# Interface mutations in a minibinder against a Lentisphaerota release factor domain protein

The binder covers a target surface formed by helical segments near the N-terminus, together with adjoining strand and loop residues. The target is a prokaryotic-type class I peptide chain release factors domain-containing protein from Lentisphaerota, and the sequence shown may be one domain of it. All structures and binding effects described here are computed, and none is an experimental observation.

Target sequence: MDSANANTHRDQWLSMSDDELFRLCRCDTRRGVGPGGQKRNKTESAVQLTHHLTGVSAMDDSSRSQHLNRQHALRKLRMEIALAIRLETTPTPTTEATAAEHAPSVNNALFALWAAHALDALHAADYRIADAAAALGMSTGRFNKELAKSPALWQKINQERTKRNLPPLRQ

Starting binder sequence: SREAKLDFFSELFDKFYELAKELGISEEEARRILADIYPNAIDKEEDEIITVDLTLDSGKEATLEFTLNDPIDDIIEKLKKIFQ

Predicted complex (target, then binder):
């Protein structure tokens, strides 16, 4: 399965507003199947989003509000897109390392965009953290702190490090 | 406008997936076809001709031409003929 042509637009999708990104998604509000799939009350407000162009999906049923669950599903979807799609990176010159600034808050819609770039740098560095941090113009300690803010990101990184026989990151 | 383009794609995507169900086209192939269309169309002006070279899973090659002002149903008919 390869949608490489569209995947070059990953950053466009991750920088869109929630309303814009939602228009590129299929929304399924009956996950868990109709009446026969009885679950908690919030299951009837569950939202599953599938990004049409990549097939990446996310779901949220954390509240009774379908509107809130859609917002939460969109945030999760942005992270799933960031985790799934790698783009080749060019090393960033360290002299213009204003990207050494902090990552956005994990609740910010743009956190997934930062995470996608962090994962690109990690992939290019064979998941060696210091090399990826240097490529991003960040100290290794700062980079680790930013990565640790997202359990999903941290888990992805350790999965990839295990494949490479590298020790897992310590919190 | 940006919003009008995204509404265009939203409708195109929904209708093409329905066509794919009718014709027995896999969801994965339908997604790949849309992934070929989107990059060629997203930055075009409304009257600009969009040309997309498609390769089907069968190996068939075809060209889709349209503008963002074309009725979506006309575009869907073109896609239907390509898959038939």
């Amino acid at each position: 399965m390869d949608s490489a042509n569209a995947n070059t637009h990953r950053d466009q999708w991750l920088s869109m507003s929630d309303d814009e990104l939602f228009r590129l998604c299929r929304c399924d509000t009956r996950r868990g199947v109709g009446p026969g799939g009885q679950k908690r009350n919030k299951t009837e407000s569950a939202v599953q989003l599938t990004h049409h162009l990549t097939g990446v999906s996310a779901m949220d049923d954390s509240s009774r509000s379908q509107h809130l669950n859609r917002q939460h599903a969109l945030r999760k979807l942005r992270m799933e897109i960031a985790l799934a799609i790698r783009l080749e990176t060019t090393p960033t010159p360290t002299t213009e390392a204003t990207a050494a600034e902090h990552a956005p808050s994990v609740n910010n819609a743009l956190f997934a965009l930062w995470a996608a770039h962090a994962l690109d740098a990690l992939h290019a560095a064979d998941y060696r953290i210091a090399d990826a941090a240097a490529a991003l113009g960040m100290s290794t300690g700062r980079f680790n702190k930013e990565l640790a803010k997202s359990p999903a990101l941290w888990q992805k990184i350790n999965q990839e490090r295990t494949k490479r026989n590298l020790p897992p990151l310590r919190q | 406008s940006r919003e009008a383009k995204l509404d265009f794609f939203s409708e195109l995507f929904d209708k093409f997936y329905e066509l794919a169900k009718e014709l027995g086209i896999s969801e994965e192939e339908a997604r790949r076809i849309l992934a070929d269309i989107y990059p060629n169309a997203i930055d075009k002006e409304e009257d600009e001709i969009i040309t997309v070279d498609l390769t089907l899973d069968s190996g068939k090659e075809a060209t889709l031409e349209f503008t963002l002002n074309d009725p979506i149903d006309d575009i869907i008919e073109k896609l239907k003929k390509i898959f038939q």

The 84-residue binder meets the target through its helices 1 and 2. All mutations are in the binder. Each mutant is built on and compared with the reference, meaning the best design up to that point.

## 1. p.Phe13Thr + p.Pro39Ile

Binder Phe13, in helix 1, packs against target Leu24, His52 and Leu53, while Pro39, in helix 2, rests on target Ala6 and His9. When introduced together, the mutations are predicted to impair binding. Thr13 reaches only target His52, Ile39 lies against target Asn5 and Ala6, and binder Tyr17 loses its hydrogen bond to the His52 backbone. Lost hydrophobic contact is a plausible cause, but the two effects cannot be separated.

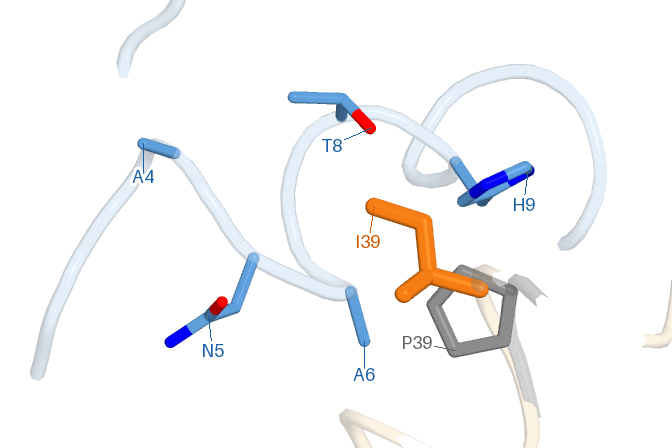
Mutation p.Pro39Ile near target Asn5, Ala6 and His9, with the old side chain gray, the new one orange and target residues blue. Each close-up shows one of several predicted models, with close polar atoms joined by dashes; the text follows the consensus of the predictions, so the two can differ.

## 2. p.Lys21Glu

Binder Lys21, in helix 1, has no stable contact with the target. Following the charge reversal, the binder is expected to bind about as strongly as before. Glu21 also stays clear of the target, and small shifts at binder Glu3 and Pro39 have no evident net effect.

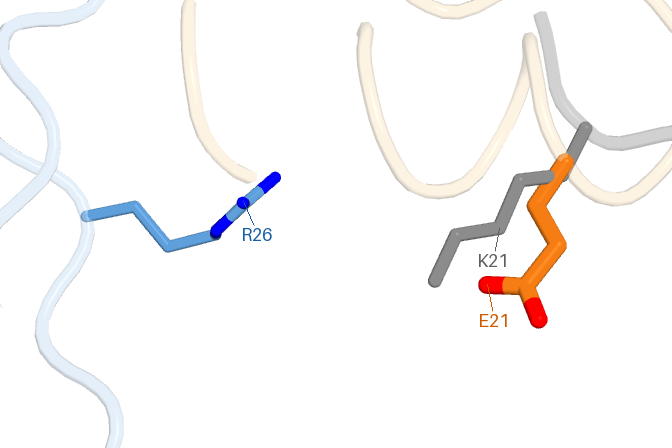
Mutation p.Lys21Glu near target Arg26.

## 3. p.Tyr38Leu

Binder Tyr38, in helix 2, lies against target His9 and Leu53 and hydrogen-bonds to Gln12. The predicted outcome for target engagement is a large loss. The mutant cannot be placed reliably on the target. Leucine lacks both the broad ring and the hydroxyl, so it probably cannot supply the same combination of packing and polar bonding.

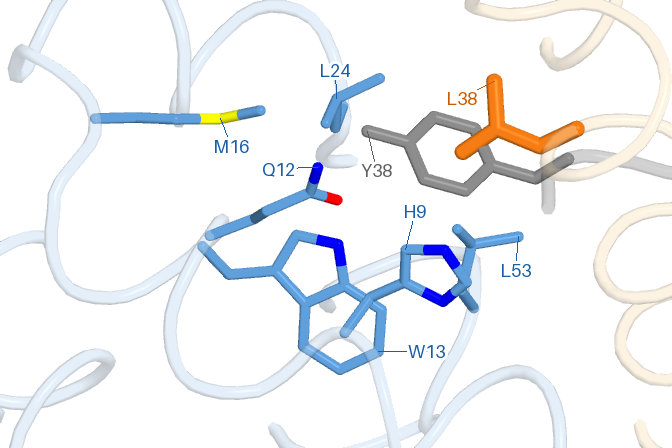
Mutation p.Tyr38Leu among target His9, Gln12, Trp13, Met16, Leu24 and Leu53.

## 4. p.Glu77Asp

Binder Glu77 sits in helix 3, away from the target. Introducing aspartate gives no appreciable shift in computed binding. Asp77 keeps the charge and likewise makes no contact.

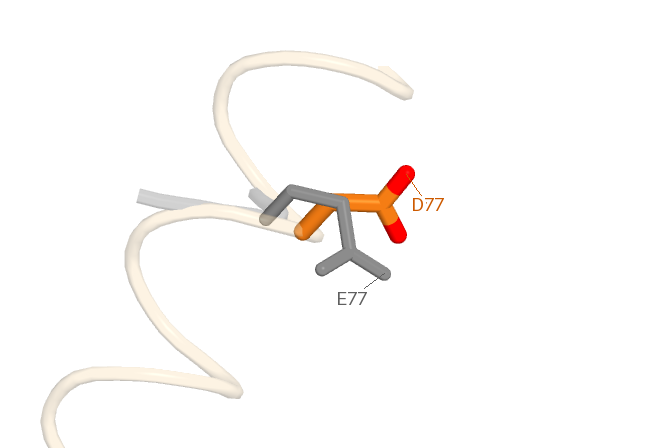
Mutation p.Glu77Asp, with no target residue close enough to be drawn.

## 5. p.Lys21Gly

This mutation removes the side chain of binder Lys21, which has no steady partner on the target. It likely makes the binder neither tighter nor looser than the reference. Gly21 makes no contact either, and the tolerance of both glutamate and glycine suggests that this side chain contributes little.

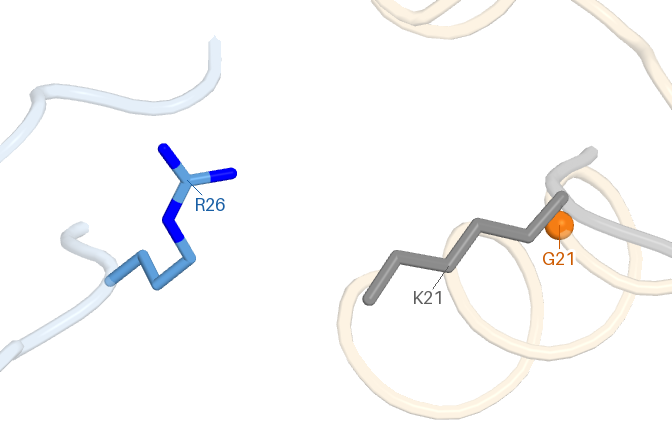
Mutation p.Lys21Gly beside target Arg26.

## 6. p.Arg31Tyr

Binder Arg31, in helix 2, extends along target His52, Leu53, Thr54 and Gly55. When introduced here, tyrosine has essentially no effect on predicted binding. Tyr31 hydrogen-bonds to target Arg26 and contacts Thr50, His52 and Gly55. Binder Tyr17 moves from target His52 to Arg26, and binder Leu6 leaves target Arg23. The gains and losses appear to cancel.

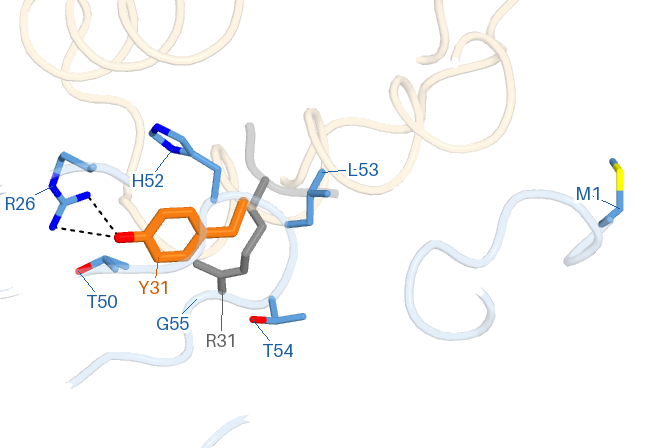
Mutation p.Arg31Tyr with target Arg26, Thr50 and His52 through Gly55.

## 7. p.Glu28Asp

Binder Glu28, in helix 2, forms no lasting contact with the target. Following its shortening to aspartate, modelled binding remains about the same. Asp28 is equally uninvolved, as might be expected of a conservative change outside the interface.

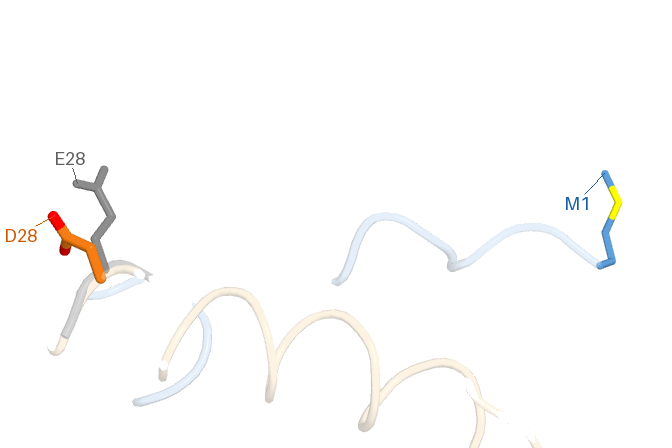
Mutation p.Glu28Asp near target Met1.

## 8. p.Phe13Gln

Binder Phe13, whose ring contacts target Leu24, His52 and Leu53, is now changed alone. The computed outcome is a loss of binding. Gln13 retains target Leu24 and His52 and hydrogen-bonds to the Arg23 backbone, but gives up Leu53. Binder Leu6 loses target Arg23, and binder Tyr17 loses its bond to the His52 backbone. One new polar bond apparently does not replace a ring on this leucine-rich patch, a reading consistent with the threonine in mutant 1.

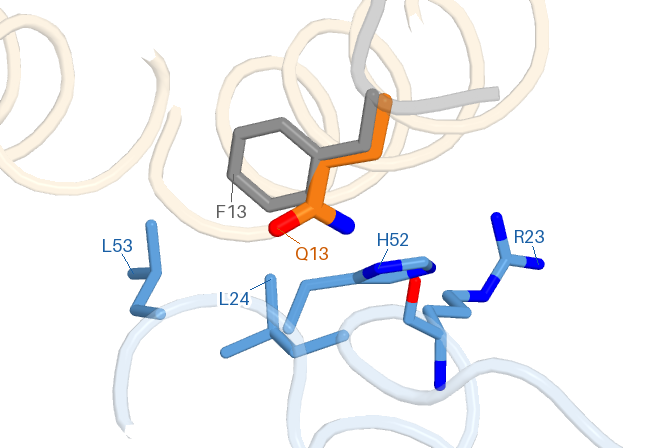
Mutation p.Phe13Gln among target Arg23, Leu24, His52 and Leu53.

## 9. p.Ile42Lys

Binder Ile42, in helix 2, only grazes target His9 and Gln12. Introducing lysine gives a decline in predicted binding. Lys42 lies closer against both residues and hydrogen-bonds to Gln12, while binder Leu6 loses contact with target Arg23. The local contacts do not explain the decline, although partly burying an unpaired charge may carry a cost.

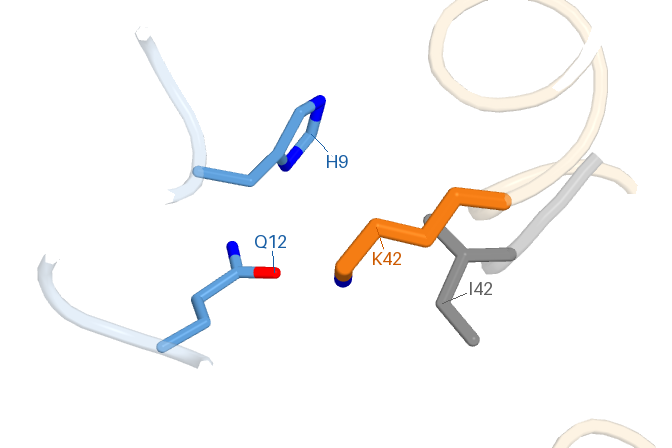
Mutation p.Ile42Lys next to target His9 and Gln12.

## 10. p.Asp14Asn

Binder Asp14, in helix 1, makes only marginal contact with target His52. The mutation likely makes the binder tighter than the reference. Asn14 forms a hydrogen bond to that histidine. The neutral amide, similar in size to the carboxylate, can donate as well as accept hydrogen bonds and may be easier to bury. This mutant becomes the reference.

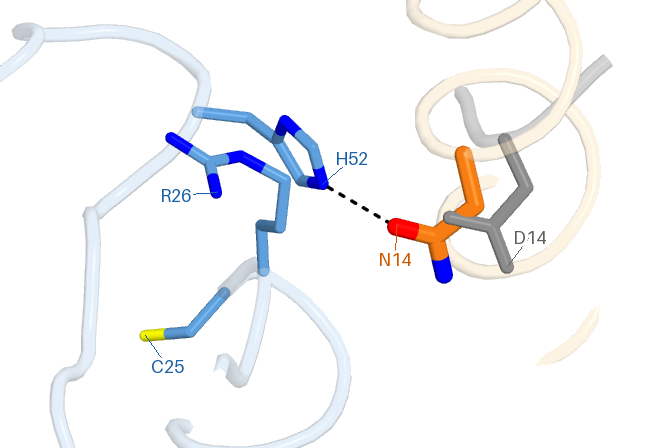
Mutation p.Asp14Asn with target Cys25, Arg26 and His52.

## 11. p.Leu34Lys

Binder Leu34, in helix 2, lightly brushes target Leu53. When introduced at this position, lysine is predicted to impair binding severely. No dependable bound arrangement emerges, so new contacts cannot be assigned. A charge may be poorly tolerated beside the hydrophobic patch, or the leucine may support the binder's own helix packing.

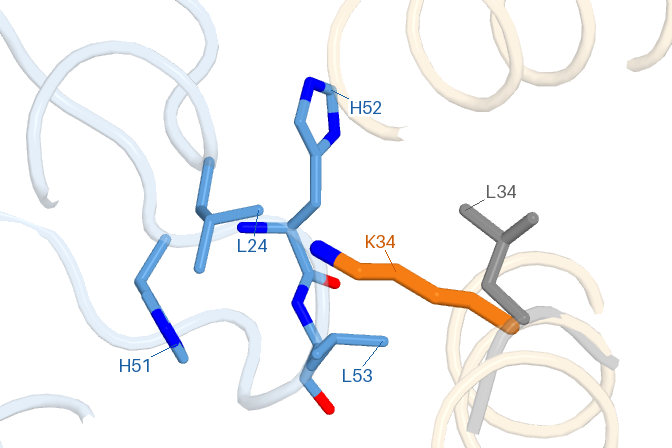
Mutation p.Leu34Lys, overlaid on the pose of the reference, near target Leu24, His51, His52 and Leu53.

## 12. p.Phe9Leu + p.Ala35Met

Binder Phe9, in helix 1, is in slight contact with target Leu24, and binder Ala35, in helix 2, just reaches target Ala6 and Leu53. Following both mutations, the binder is predicted to bind more strongly. Leu9 has no stable target contact, whereas Met35 nestles against target Ala6, Trp13 and Leu53.

Elsewhere, binder Tyr38 gains a hydrogen bond to target Trp13. Binder Asp7 and Leu34 gain packing against target Arg23 and His52, respectively, while binder Pro39 leaves target Ala6. The flexible methionine plausibly fills hydrophobic space that alanine leaves empty, but neither mutation is tested alone. Both are carried forward in the new reference.

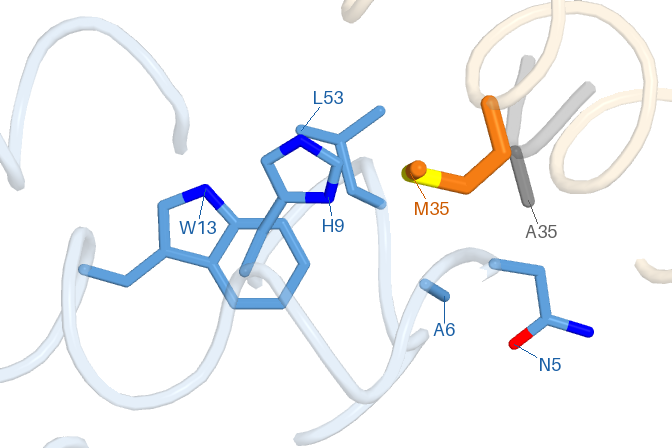
Mutation p.Ala35Met among target Asn5, Ala6, His9, Trp13 and Leu53.

## 13. p.Leu6Lys

Binder Leu6, in helix 1, packs against target Glu20, Arg23 and Leu24. The modelled outcome of placing lysine here is a large loss of binding. Lys6 keeps all three contacts, reaches target Met16 and forms a salt bridge with Glu20. Binder Ser10 and Tyr17 gain hydrogen bonds to target His52, but Asp7 and Ser10 no longer pack against target Arg23, nor Tyr17 against Arg26. The site probably needs a nonpolar side chain, and the salt bridge does not appear to compensate.

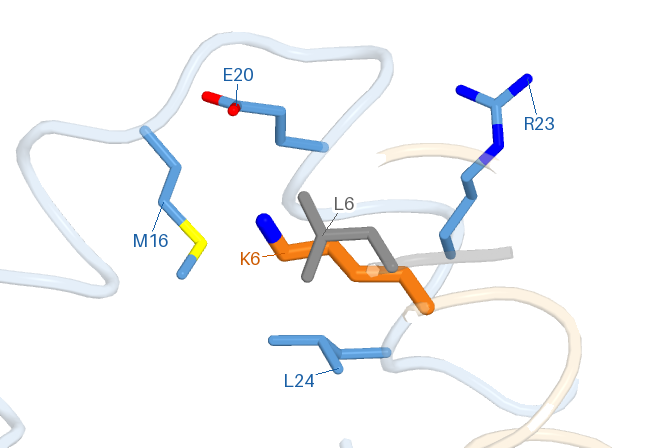
Mutation p.Leu6Lys with target Met16, Glu20, Arg23 and Leu24.

## 14. p.Leu6Gln

Binder Leu6, lying across target Glu20, Arg23 and Leu24, is here replaced by an uncharged polar residue. Introducing glutamine gives a steep decline in computed binding. Gln6 loses target Leu24, and the same packing against Arg23 and Arg26 disappears as with lysine, although binder Tyr17 again bonds to the target His52 backbone. Together, the two mutants implicate the loss of a hydrophobic side chain rather than charge alone.

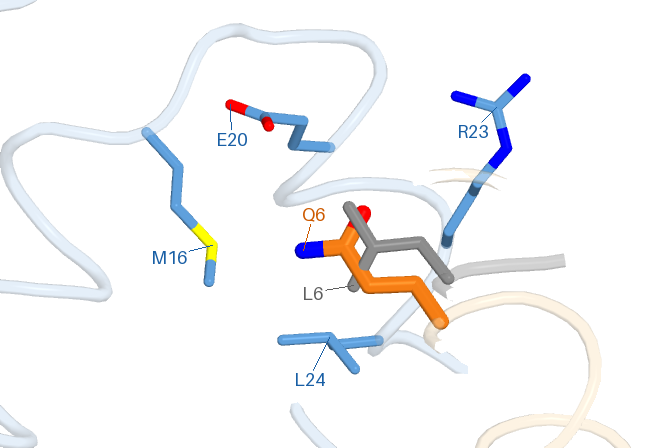
Mutation p.Leu6Gln with target Met16, Glu20, Arg23 and Leu24.

## 15. p.Asn14His

Binder Asn14 hydrogen-bonds to target His52. Histidine at this position likely makes the binder looser than the reference. His14 scarcely reaches its target partner, and binder Leu34 also loses contact with it. Binder Tyr17 shifts from target Arg26 to His52. The bulkier ring presumably cannot reproduce the bonding geometry of the amide.

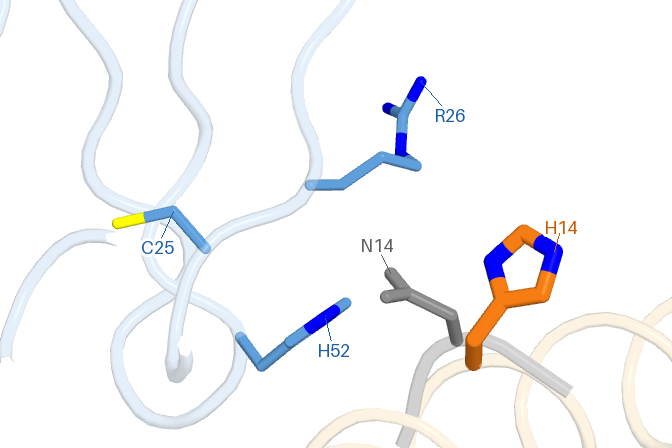
Mutation p.Asn14His with target Cys25, Arg26 and His52.

## 16. p.Pro39Glu

In the reference, binder Pro39 rests against target His9. When introduced here, glutamate is predicted to improve binding. Glu39 preserves that contact and adds a hydrogen bond to the histidine. Its carboxylate provides an acceptor that the proline side chain lacks, and removing proline may also ease strain in helix 2. This mutant becomes the reference.

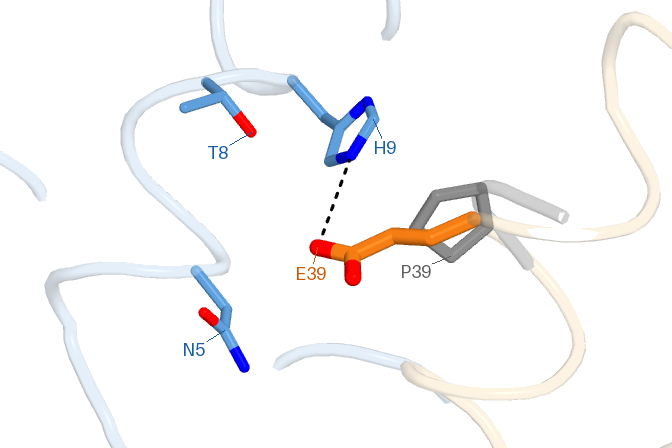
Mutation p.Pro39Glu near target Asn5, Thr8 and His9.

## 17. p.Asp7Ser

Binder Asp7, in helix 1, lies against target Arg23 and forms a salt bridge with it. Following the change to serine, the binder is expected to bind about as strongly as before. Ser7 hydrogen-bonds to the same arginine, while binder Met35 loses contact with target Asn5 and Ala6. A neutral hydrogen bond seems sufficient here, and the reference is unchanged.

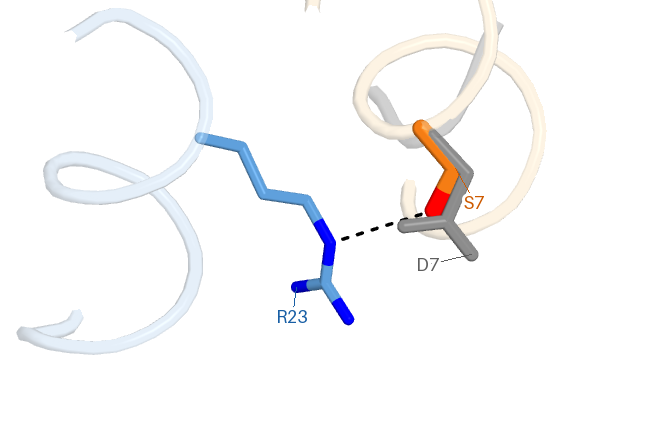
Mutation p.Asp7Ser beside target Arg23.

## Final design and target preferences

The best design is mutant 16, which carries p.Phe9Leu + p.Asp14Asn + p.Ala35Met + p.Pro39Glu. It is predicted to bind far better than the starting binder, and its interface is modelled with confidence.

Final binder sequence: SREAKLDFLSELFNKFYELAKELGISEEEARRILMDIYENAIDKEEDEIITVDLTLDSGKEATLEFTLNDPIDDIIEKLKKIFQ

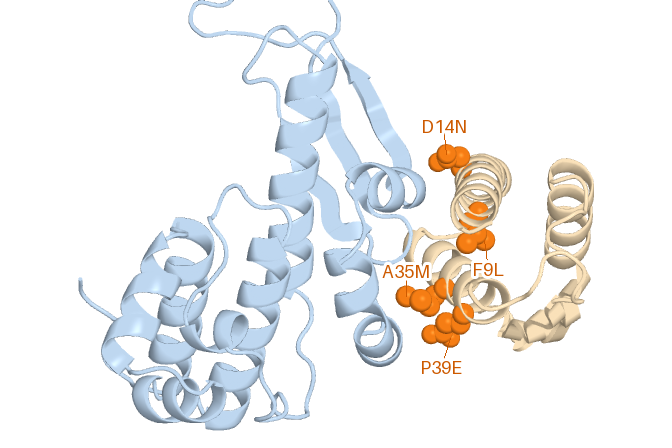
The final complex, with the target pale blue, the binder pale orange and side chains that differ from the start as orange spheres.

The predictions favor hydrophobic and aromatic side chains around target Trp13, Leu24 and Leu53. Binder Leu6, Leu34 and Tyr38 are the most sensitive positions tested, followed by Phe13 and Ile42. Binder Met35 extends the hydrophobic cover, although its benefit is seen only together with Leu9.

Around this patch, the predictions favor well-fitted partners for two target histidines: a compact amide at binder position 14 for His52, and glutamate at position 39 for His9. Binder Arg2 pairs with target Glu20 but is untested. Binder position 7 accepts aspartate or serine, position 31 accepts arginine or tyrosine, and the changes at 21, 28 and 77 matter little.

The changes to avoid, by these predictions, are polar or charged residues at binder positions 6, 13, 34 and 42, histidine at 14 and leucine in place of Tyr38. A new hydrogen bond or salt bridge is unlikely to repay the loss of a nonpolar side chain at the hydrophobic patch.